# Shaping a minibinder against dynein light chain

This site on a dynein light chain from Stramenopiles poses a mixed chemical problem. Its strands offer backbone hydrogen bonds, while the surrounding side chains set aromatic and aliphatic surfaces close to charged groups. A partner has to cover the nonpolar parts without leaving polar groups buried and unpaired.

Target sequence: MSEAPSWQHMWGATVRMPCDMEDDILEDVIKLVTKKLKEYDADGWEKCGLTVCEEVKAHLDATWEAYWLVCIGRNFGSYVTHVTRNFVFFYYNEKAIMVYKAG

Starting minibinder, 71 residues: MKTVIFRVFTEDGEQVEKFNLDSDDENAPVIIDVYKTEDGYLLIDISNEDGSDEYFFVIDESDEYEIEVLN

In silico complex, binder last:
């Protein structure tokens, strides 16, 4: 029953598998987050993280129905993932990103 | 090392995120900054003192939340 996590590279991100998210939503999330992280990278970590979190949530709530939670971390620490639908955890350039539908 | 528990309470229940922040100094604080946007979001920034570990959360301002720090 226990399954070791695996990772799949897609669109420049390293995505933790298995992932409980529809393919079209998953593609939108990863491409959007990575695009925005690249766009704001020069503004410094703190401004980039705050701006990307806000913009990604606004997009997902408008496009895929509310409510979404977005978390971006600089360094990965241990965490406890609540079992929810539409969840993805991935890395992009040492940034840990977690997105899921909260509602 | 410090452990942070971030809890968000929604209509569907409680969602819990638990993560660690590295610290060589047990007396160093956990830094928590909260920003409210005009669009109705709360942006929550949780970091260790030197910023080497940092997590950003965005939730709806109507959601209740709790932050607990364990040494």

Every structure and outcome here comes from computation, and none reflects a measured affinity. Each mutant is compared with the parent, the best design up to that point.

## Strand 2 and the target's sheet

With Q to F at position 15, the modelled interface improves. Binder Q15 hydrogen-bonds to target Y100 and lies against Y100 and A102. Phenylalanine gives up that bond and A102, but keeps Y100 and reaches target L69 and H82. Broader nonpolar coverage probably outweighs the lost bonding, helped by new contacts from binder V8 to target L69 and binder T10 to target A102. This mutant becomes the parent.

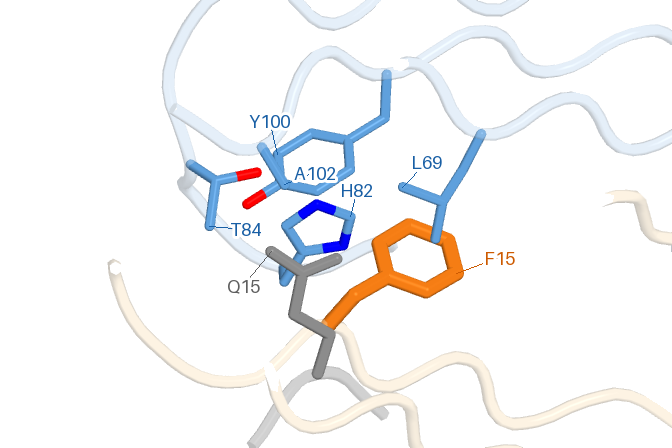
Q to F at position 15, with the old side chain gray, the new one orange, and target residues including L69, H82 and Y100 blue. These views use one predicted model apiece and draw its polar contacts as dashes; the text counts only contacts that most of the models share.

Pairing F to L at position 15 with E to Y at position 17 leaves the prediction about level. Leucine keeps target Y100 and trades L69 and H82 for V83 and M98. Tyrosine adds target C71, F76 and V80 to the glutamate's M98 contact. The replacements may offset each other, and the parent stays.

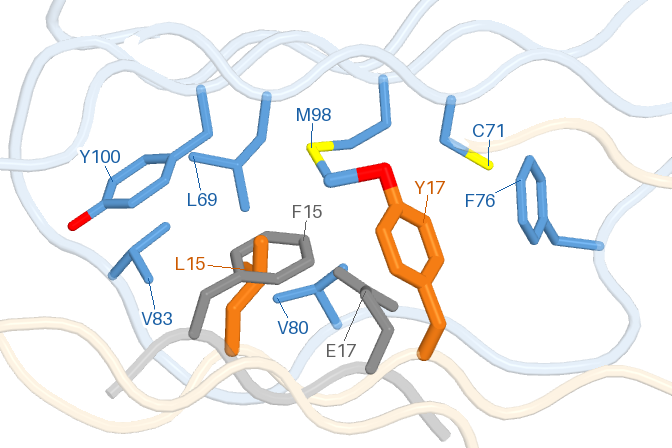
F to L at position 15 and E to Y at position 17, near target F76, M98 and Y100.

## The helix face and strand 5

Y to K at position 41 is strongly disfavored by the calculation. The tyrosine, on binder strand 4, rests on target helix residues K57 and A58, whereas the mutant cannot be placed reliably. Losing the flat ring and bringing a positive charge near target K57 are both plausible causes.

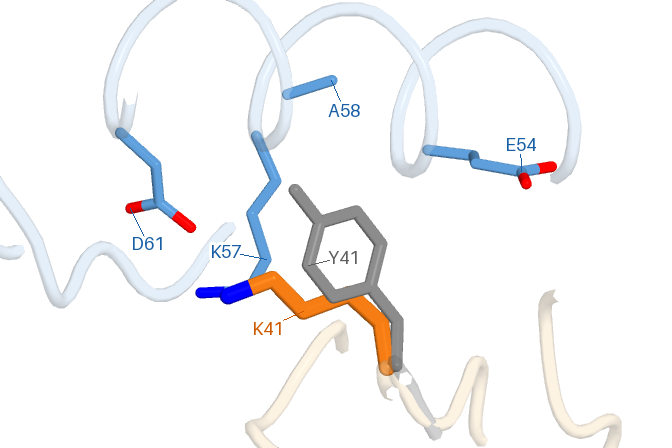
Y to K at position 41, overlaid on the parent's pose beside target K57 and A58.

A mutant combining F to L at position 15, S to D at position 52 and F to V at position 56 comes out far behind in the prediction. No dependable complex emerges. In the parent, binder S52 only grazes target R74, while F15 covers the sheet and F56 nestles against target W45, E46, G49 and L50. Removing both rings may cost too much packing, though the effects are not separated.

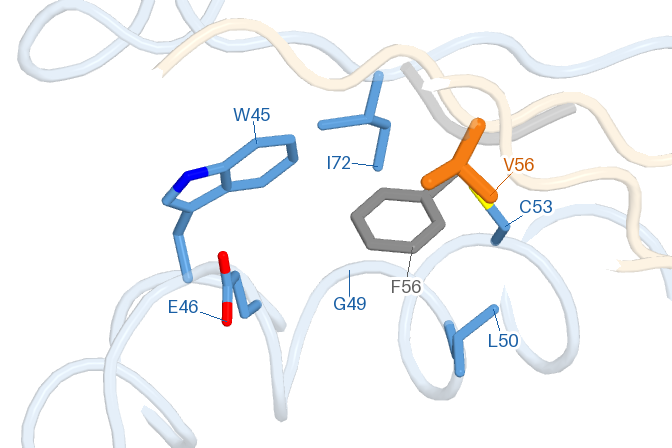
F to V at position 56, overlaid on the parent's pose near target W45, G49 and L50.

The modelled interface deteriorates sharply with Y to E at position 55 and D to P at position 60. Binder Y55 normally lies along target G73, N75 and F76 and hydrogen-bonds to the N75 backbone, while binder D60 forms a salt bridge with target K57. The mutant has no settled placement. Proline cannot supply the salt bridge and may distort strand 5, compounding the loss of the ring.

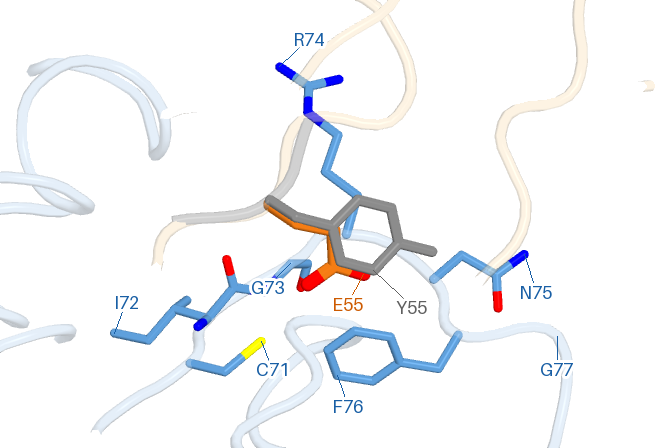
Y to E at position 55, overlaid on the parent's pose by target G73, N75 and F76.

## Side chains along strands 2 and 5

F to I at position 15 comes out behind in the prediction. Of the ring's target partners, L69, H82 and Y100, isoleucine retains only Y100. Reach and shape therefore seem to matter here as well as hydrophobicity.

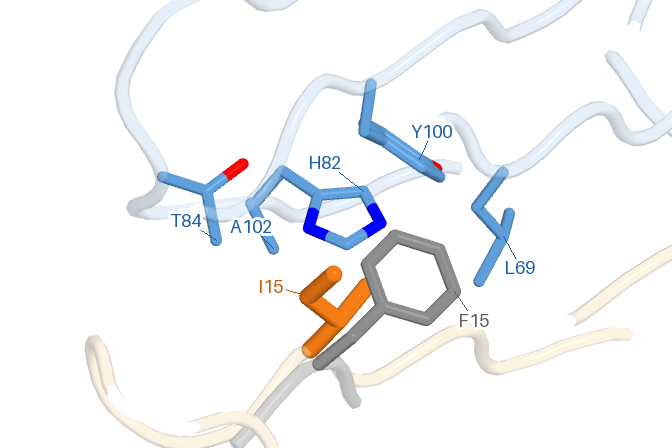
F to I at position 15, with target L69, H82 and Y100.

Together, E to S at position 17, F to I at position 56 and I to E at position 59 make the design much less likely to bind, by the model. The original residues touch target M98, the patch around W45, and L69, respectively. The mutant's contacts are too uncertain to read, but a lost ring and a charge introduced beside a leucine could both contribute.

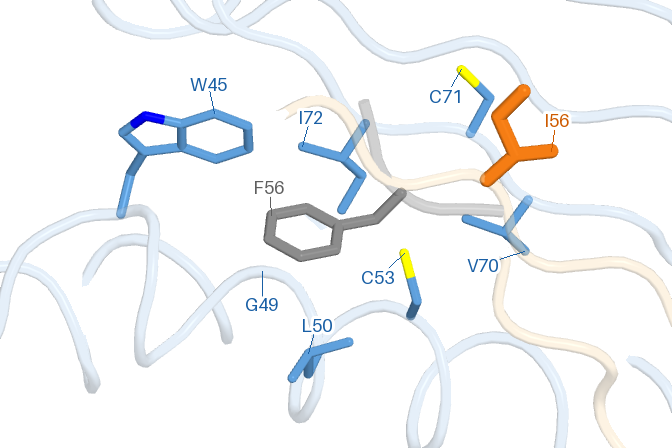
F to I at position 56, overlaid on the parent's pose near target W45, L50 and I72.

The calculation disfavors F to Y at position 19. The phenylalanine only brushes target F76, while tyrosine settles against both C71 and F76, so the contacts do not explain the result. One possible cost is taking the hydroxyl out of water without giving it a partner.

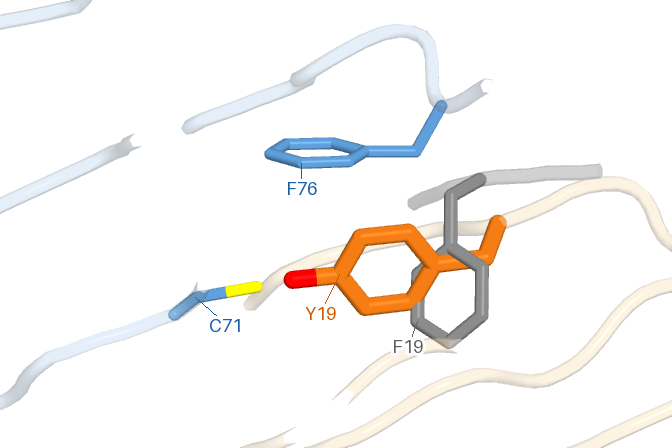
F to Y at position 19, beside target C71 and F76.

With E to R at position 17, the modelled interface deteriorates. Arginine keeps the contact with target M98 and adds F87, but binder V58 loses its packing against target V70. A bulky cation may sit awkwardly among these nonpolar neighbors.

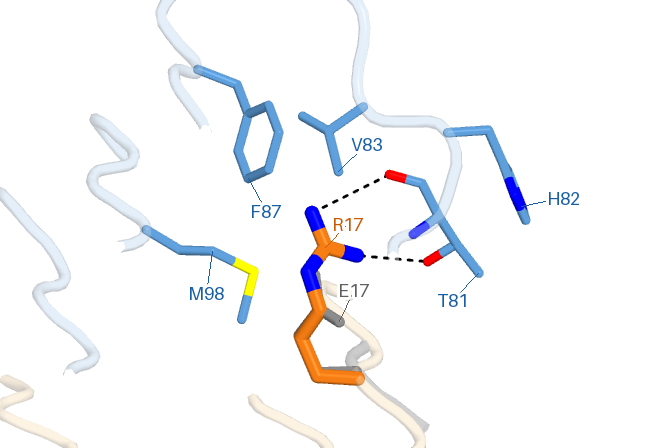
E to R at position 17, near target F87 and M98.

## Helix contacts and binder loops

T to Y at position 37 falls far behind in the prediction. The threonine, on binder strand 3, makes only glancing contact with target E54, and the model finds no convincing arrangement for the mutant. There may be too little room for a ring against the helix.

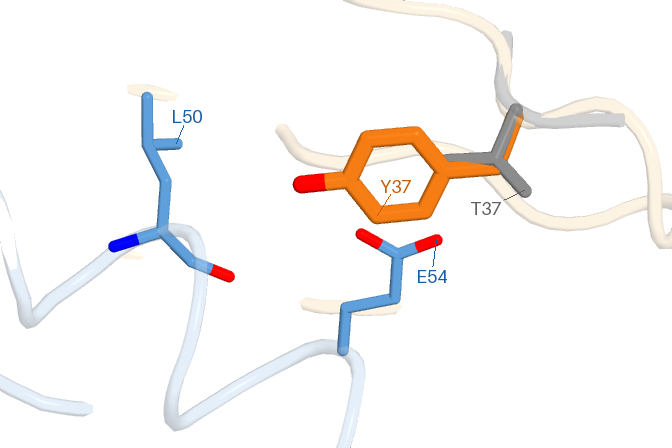
T to Y at position 37, overlaid on the parent's pose by target L50 and E54.

The combination of D to F at position 12 and Y to D at position 55 is less likely to bind, by the model. Binder F12 adds target Y67 and A102 to the existing G103 contact. Binder D55 keeps only target F76, losing G73, N75 and the hydrogen bond to the N75 backbone. That loss plausibly outweighs the added loop packing, although neither replacement is tested alone.

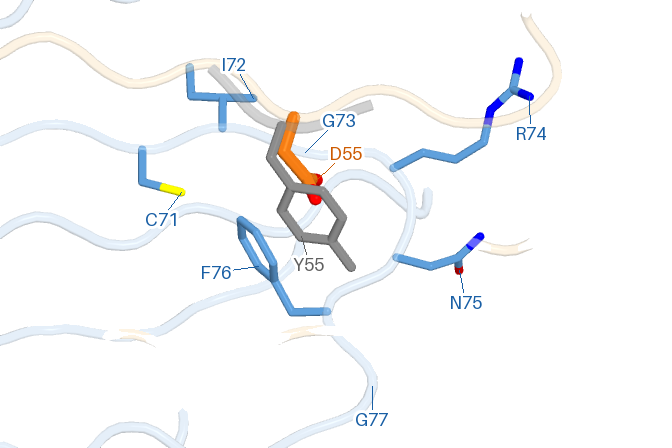
Y to D at position 55, with target G73, N75 and F76.

The calculation heavily disfavors D to S at position 12 together with T to Y at position 37. In the parent, binder D12 touches target G103 and binder T37 skims target E54; the mutant has no trustworthy placement. Since tyrosine at position 37 has a similar effect alone, this says little about the serine.

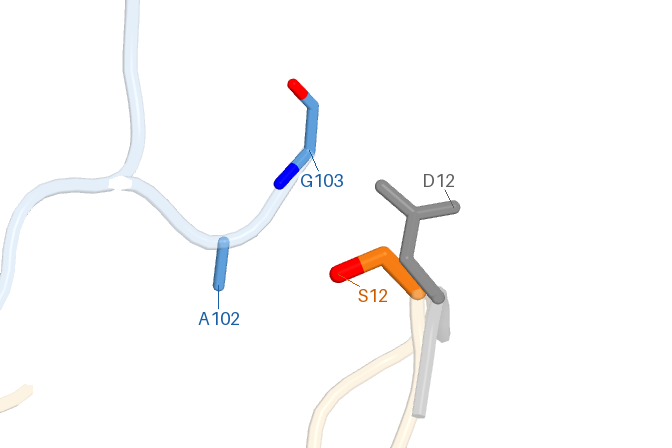
D to S at position 12, overlaid on the parent's pose near target A102 and G103.

After V to Y at position 58, the design is far less likely to bind, by the model. Valine fits against target C53, K57 and V70 while its backbone pairs with V70. The mutant cannot be positioned with confidence, which suggests that tyrosine overfills this space between helix and strand.

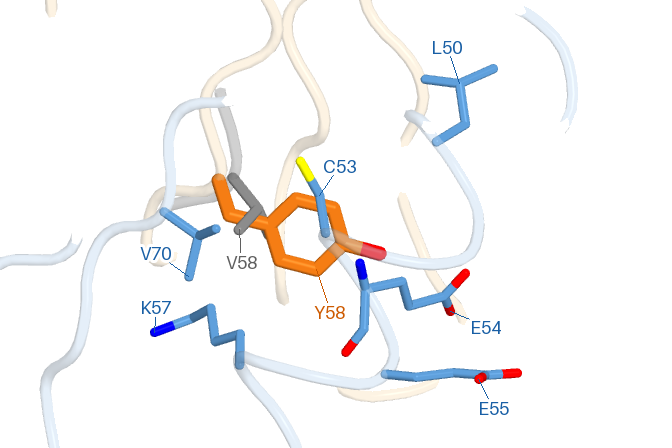
V to Y at position 58, overlaid on the parent's pose among target C53, K57 and V70.

G to Y at position 51 with E to Q at position 54 comes out ahead in the prediction. Binder Y51 lightly touches target E46, where glycine has no consistent partner, and position 54 shifts from target W45 to E46. Binder F19 also gains packing with target F76, and binder N20 a backbone hydrogen bond to target R74. A neutral amide probably suits the acidic neighbor better than a carboxylate does, but the credit belongs to the pair. Both replacements pass into the parent.

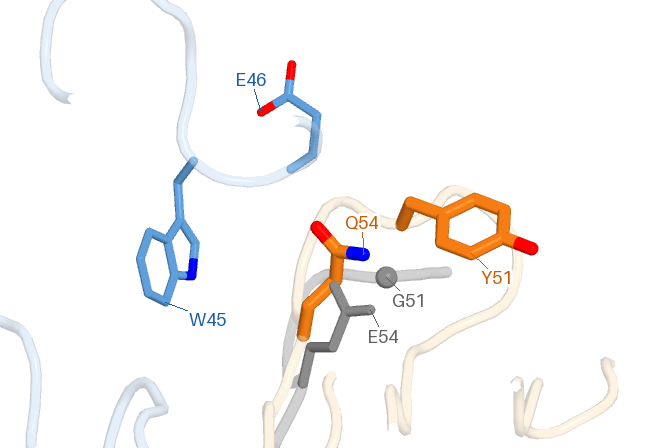
G to Y at position 51 and E to Q at position 54, beside target W45 and E46.

## Between the target's helix and strand edge

The modelled interface deteriorates greatly with F to V at position 56 alone. Valine preserves the backbone hydrogen bond to target I72 and the contacts with G49 and L50, but exchanges W45 for C53. Binder D45 also loses target L50. Because the backbone bond survives, the missing aromatic contact with target W45 is the likeliest cause.

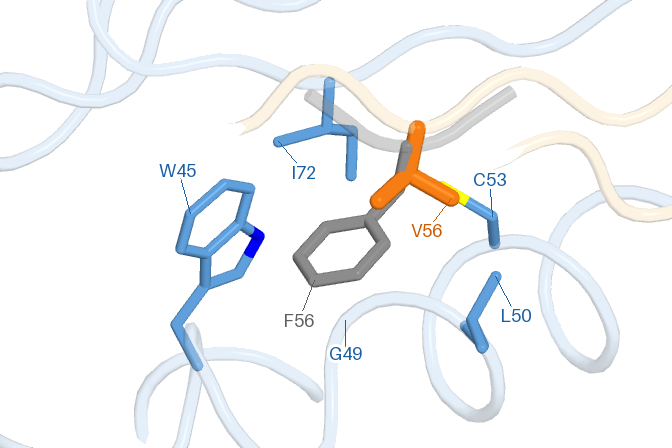
F to V at position 56, with target W45, L50, C53 and I72.

V to I at position 58 is disfavored by the calculation. Isoleucine retains all of valine's contacts and adds target E54. Elsewhere, binder F15 and T37 gain packing while binder D45 loses it. The contacts give no clear explanation, though even one extra carbon may crowd this space.

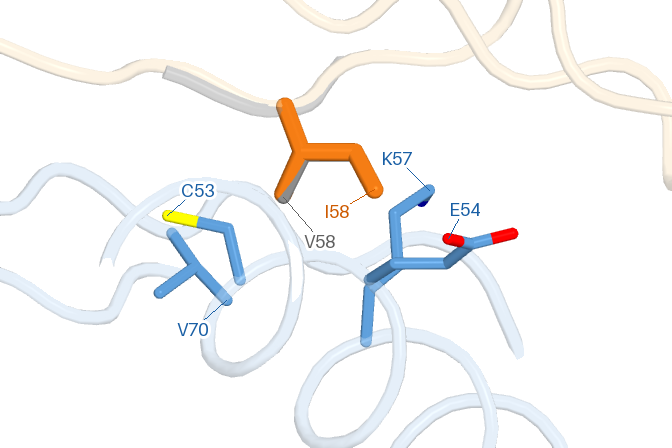
V to I at position 58, among target C53, E54, K57 and V70.

A mutant carrying E to D at position 14, V to Y at position 16 and F to N at position 56 lands far behind in the prediction. Its placement is unresolved. Binder E14 and V16 only skim the target around V80, whereas binder F56 covers target W45, G49 and L50. Given the valine result at position 56, losing that ring is a likely contributor.

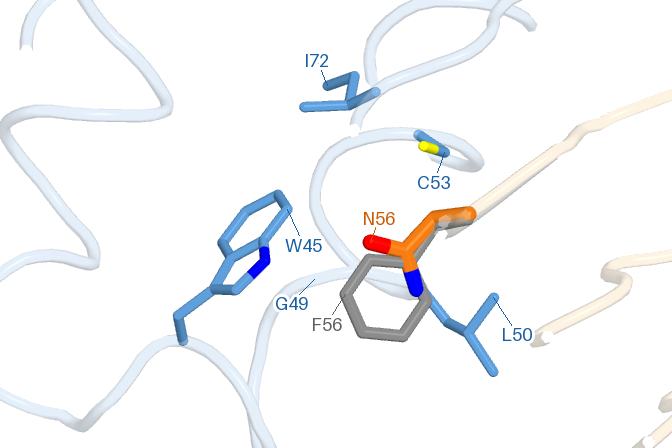
F to N at position 56, overlaid on the parent's pose near target W45, G49 and L50.

## The sheet face and its rim

E to I at position 17, D to E at position 22 and Y to E at position 35 are jointly favored by the calculation. Isoleucine keeps target F76 and M98 and exchanges Y79 for C71, removing a charge from a nonpolar patch. The longer binder E22 forms a salt bridge with target R74, which aspartate hardly reaches. Position 35 gives up its contact with target L50. Meanwhile, binder D12 gains a hydrogen bond to target Y100, and binder F15 leaves target L69 and C71 for T81. Positions 17 and 22 plausibly drive the gain, though neither is isolated. All three replacements are kept.

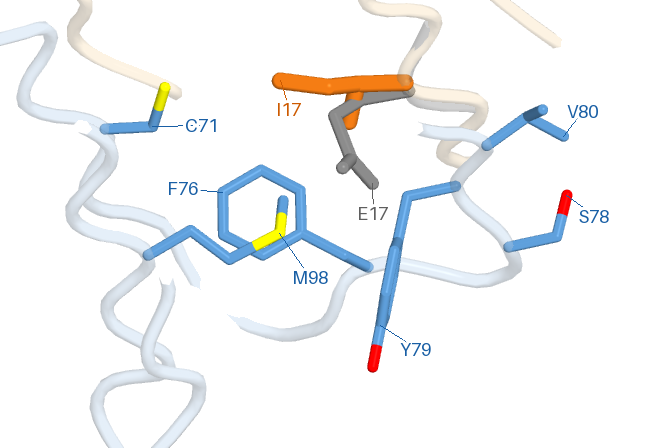
E to I at position 17, with target C71, F76, Y79 and M98.

## The whole interface

This last mutant is the best design overall and comes out far ahead of the start in the prediction. Its replacements leave the binder with F15, I17, E22, E35, Y51 and Q54.

Final sequence: MKTVIFRVFTEDGEFVIKFNLESDDENAPVIIDVEKTEDGYLLIDISNEDYSDQYFFVIDESDEYEIEVLN

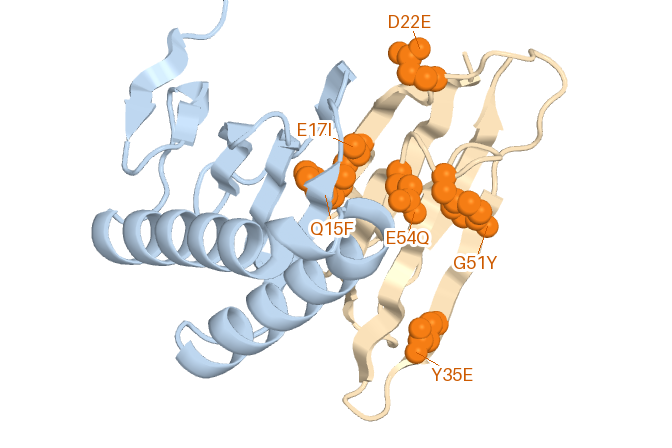
The final complex, with the target pale blue, the binder pale orange and side chains that differ from the start as orange spheres.

The predictions favor a binder that pairs its backbone with two target strands: binder V16 and K18 with target V80, G77 and S78, and binder F56 and V58 with target I72 and V70. On that framework, single replacements support phenylalanine at position 56 beside target W45, phenylalanine at 15 over the sheet, tyrosine at 41 against the helix and a compact valine at 58.

Combined replacements suggest, less firmly, a nonpolar side chain at binder position 17, a neutral one at 54, tyrosine at 55, and acids at 22 and 60 that reach target R74 and K57. The calculations argue against shrinking the ring at binder position 56, adding bulk at 37 or 58, placing a positive charge at 17 or 41, and adding a hydroxyl at 19.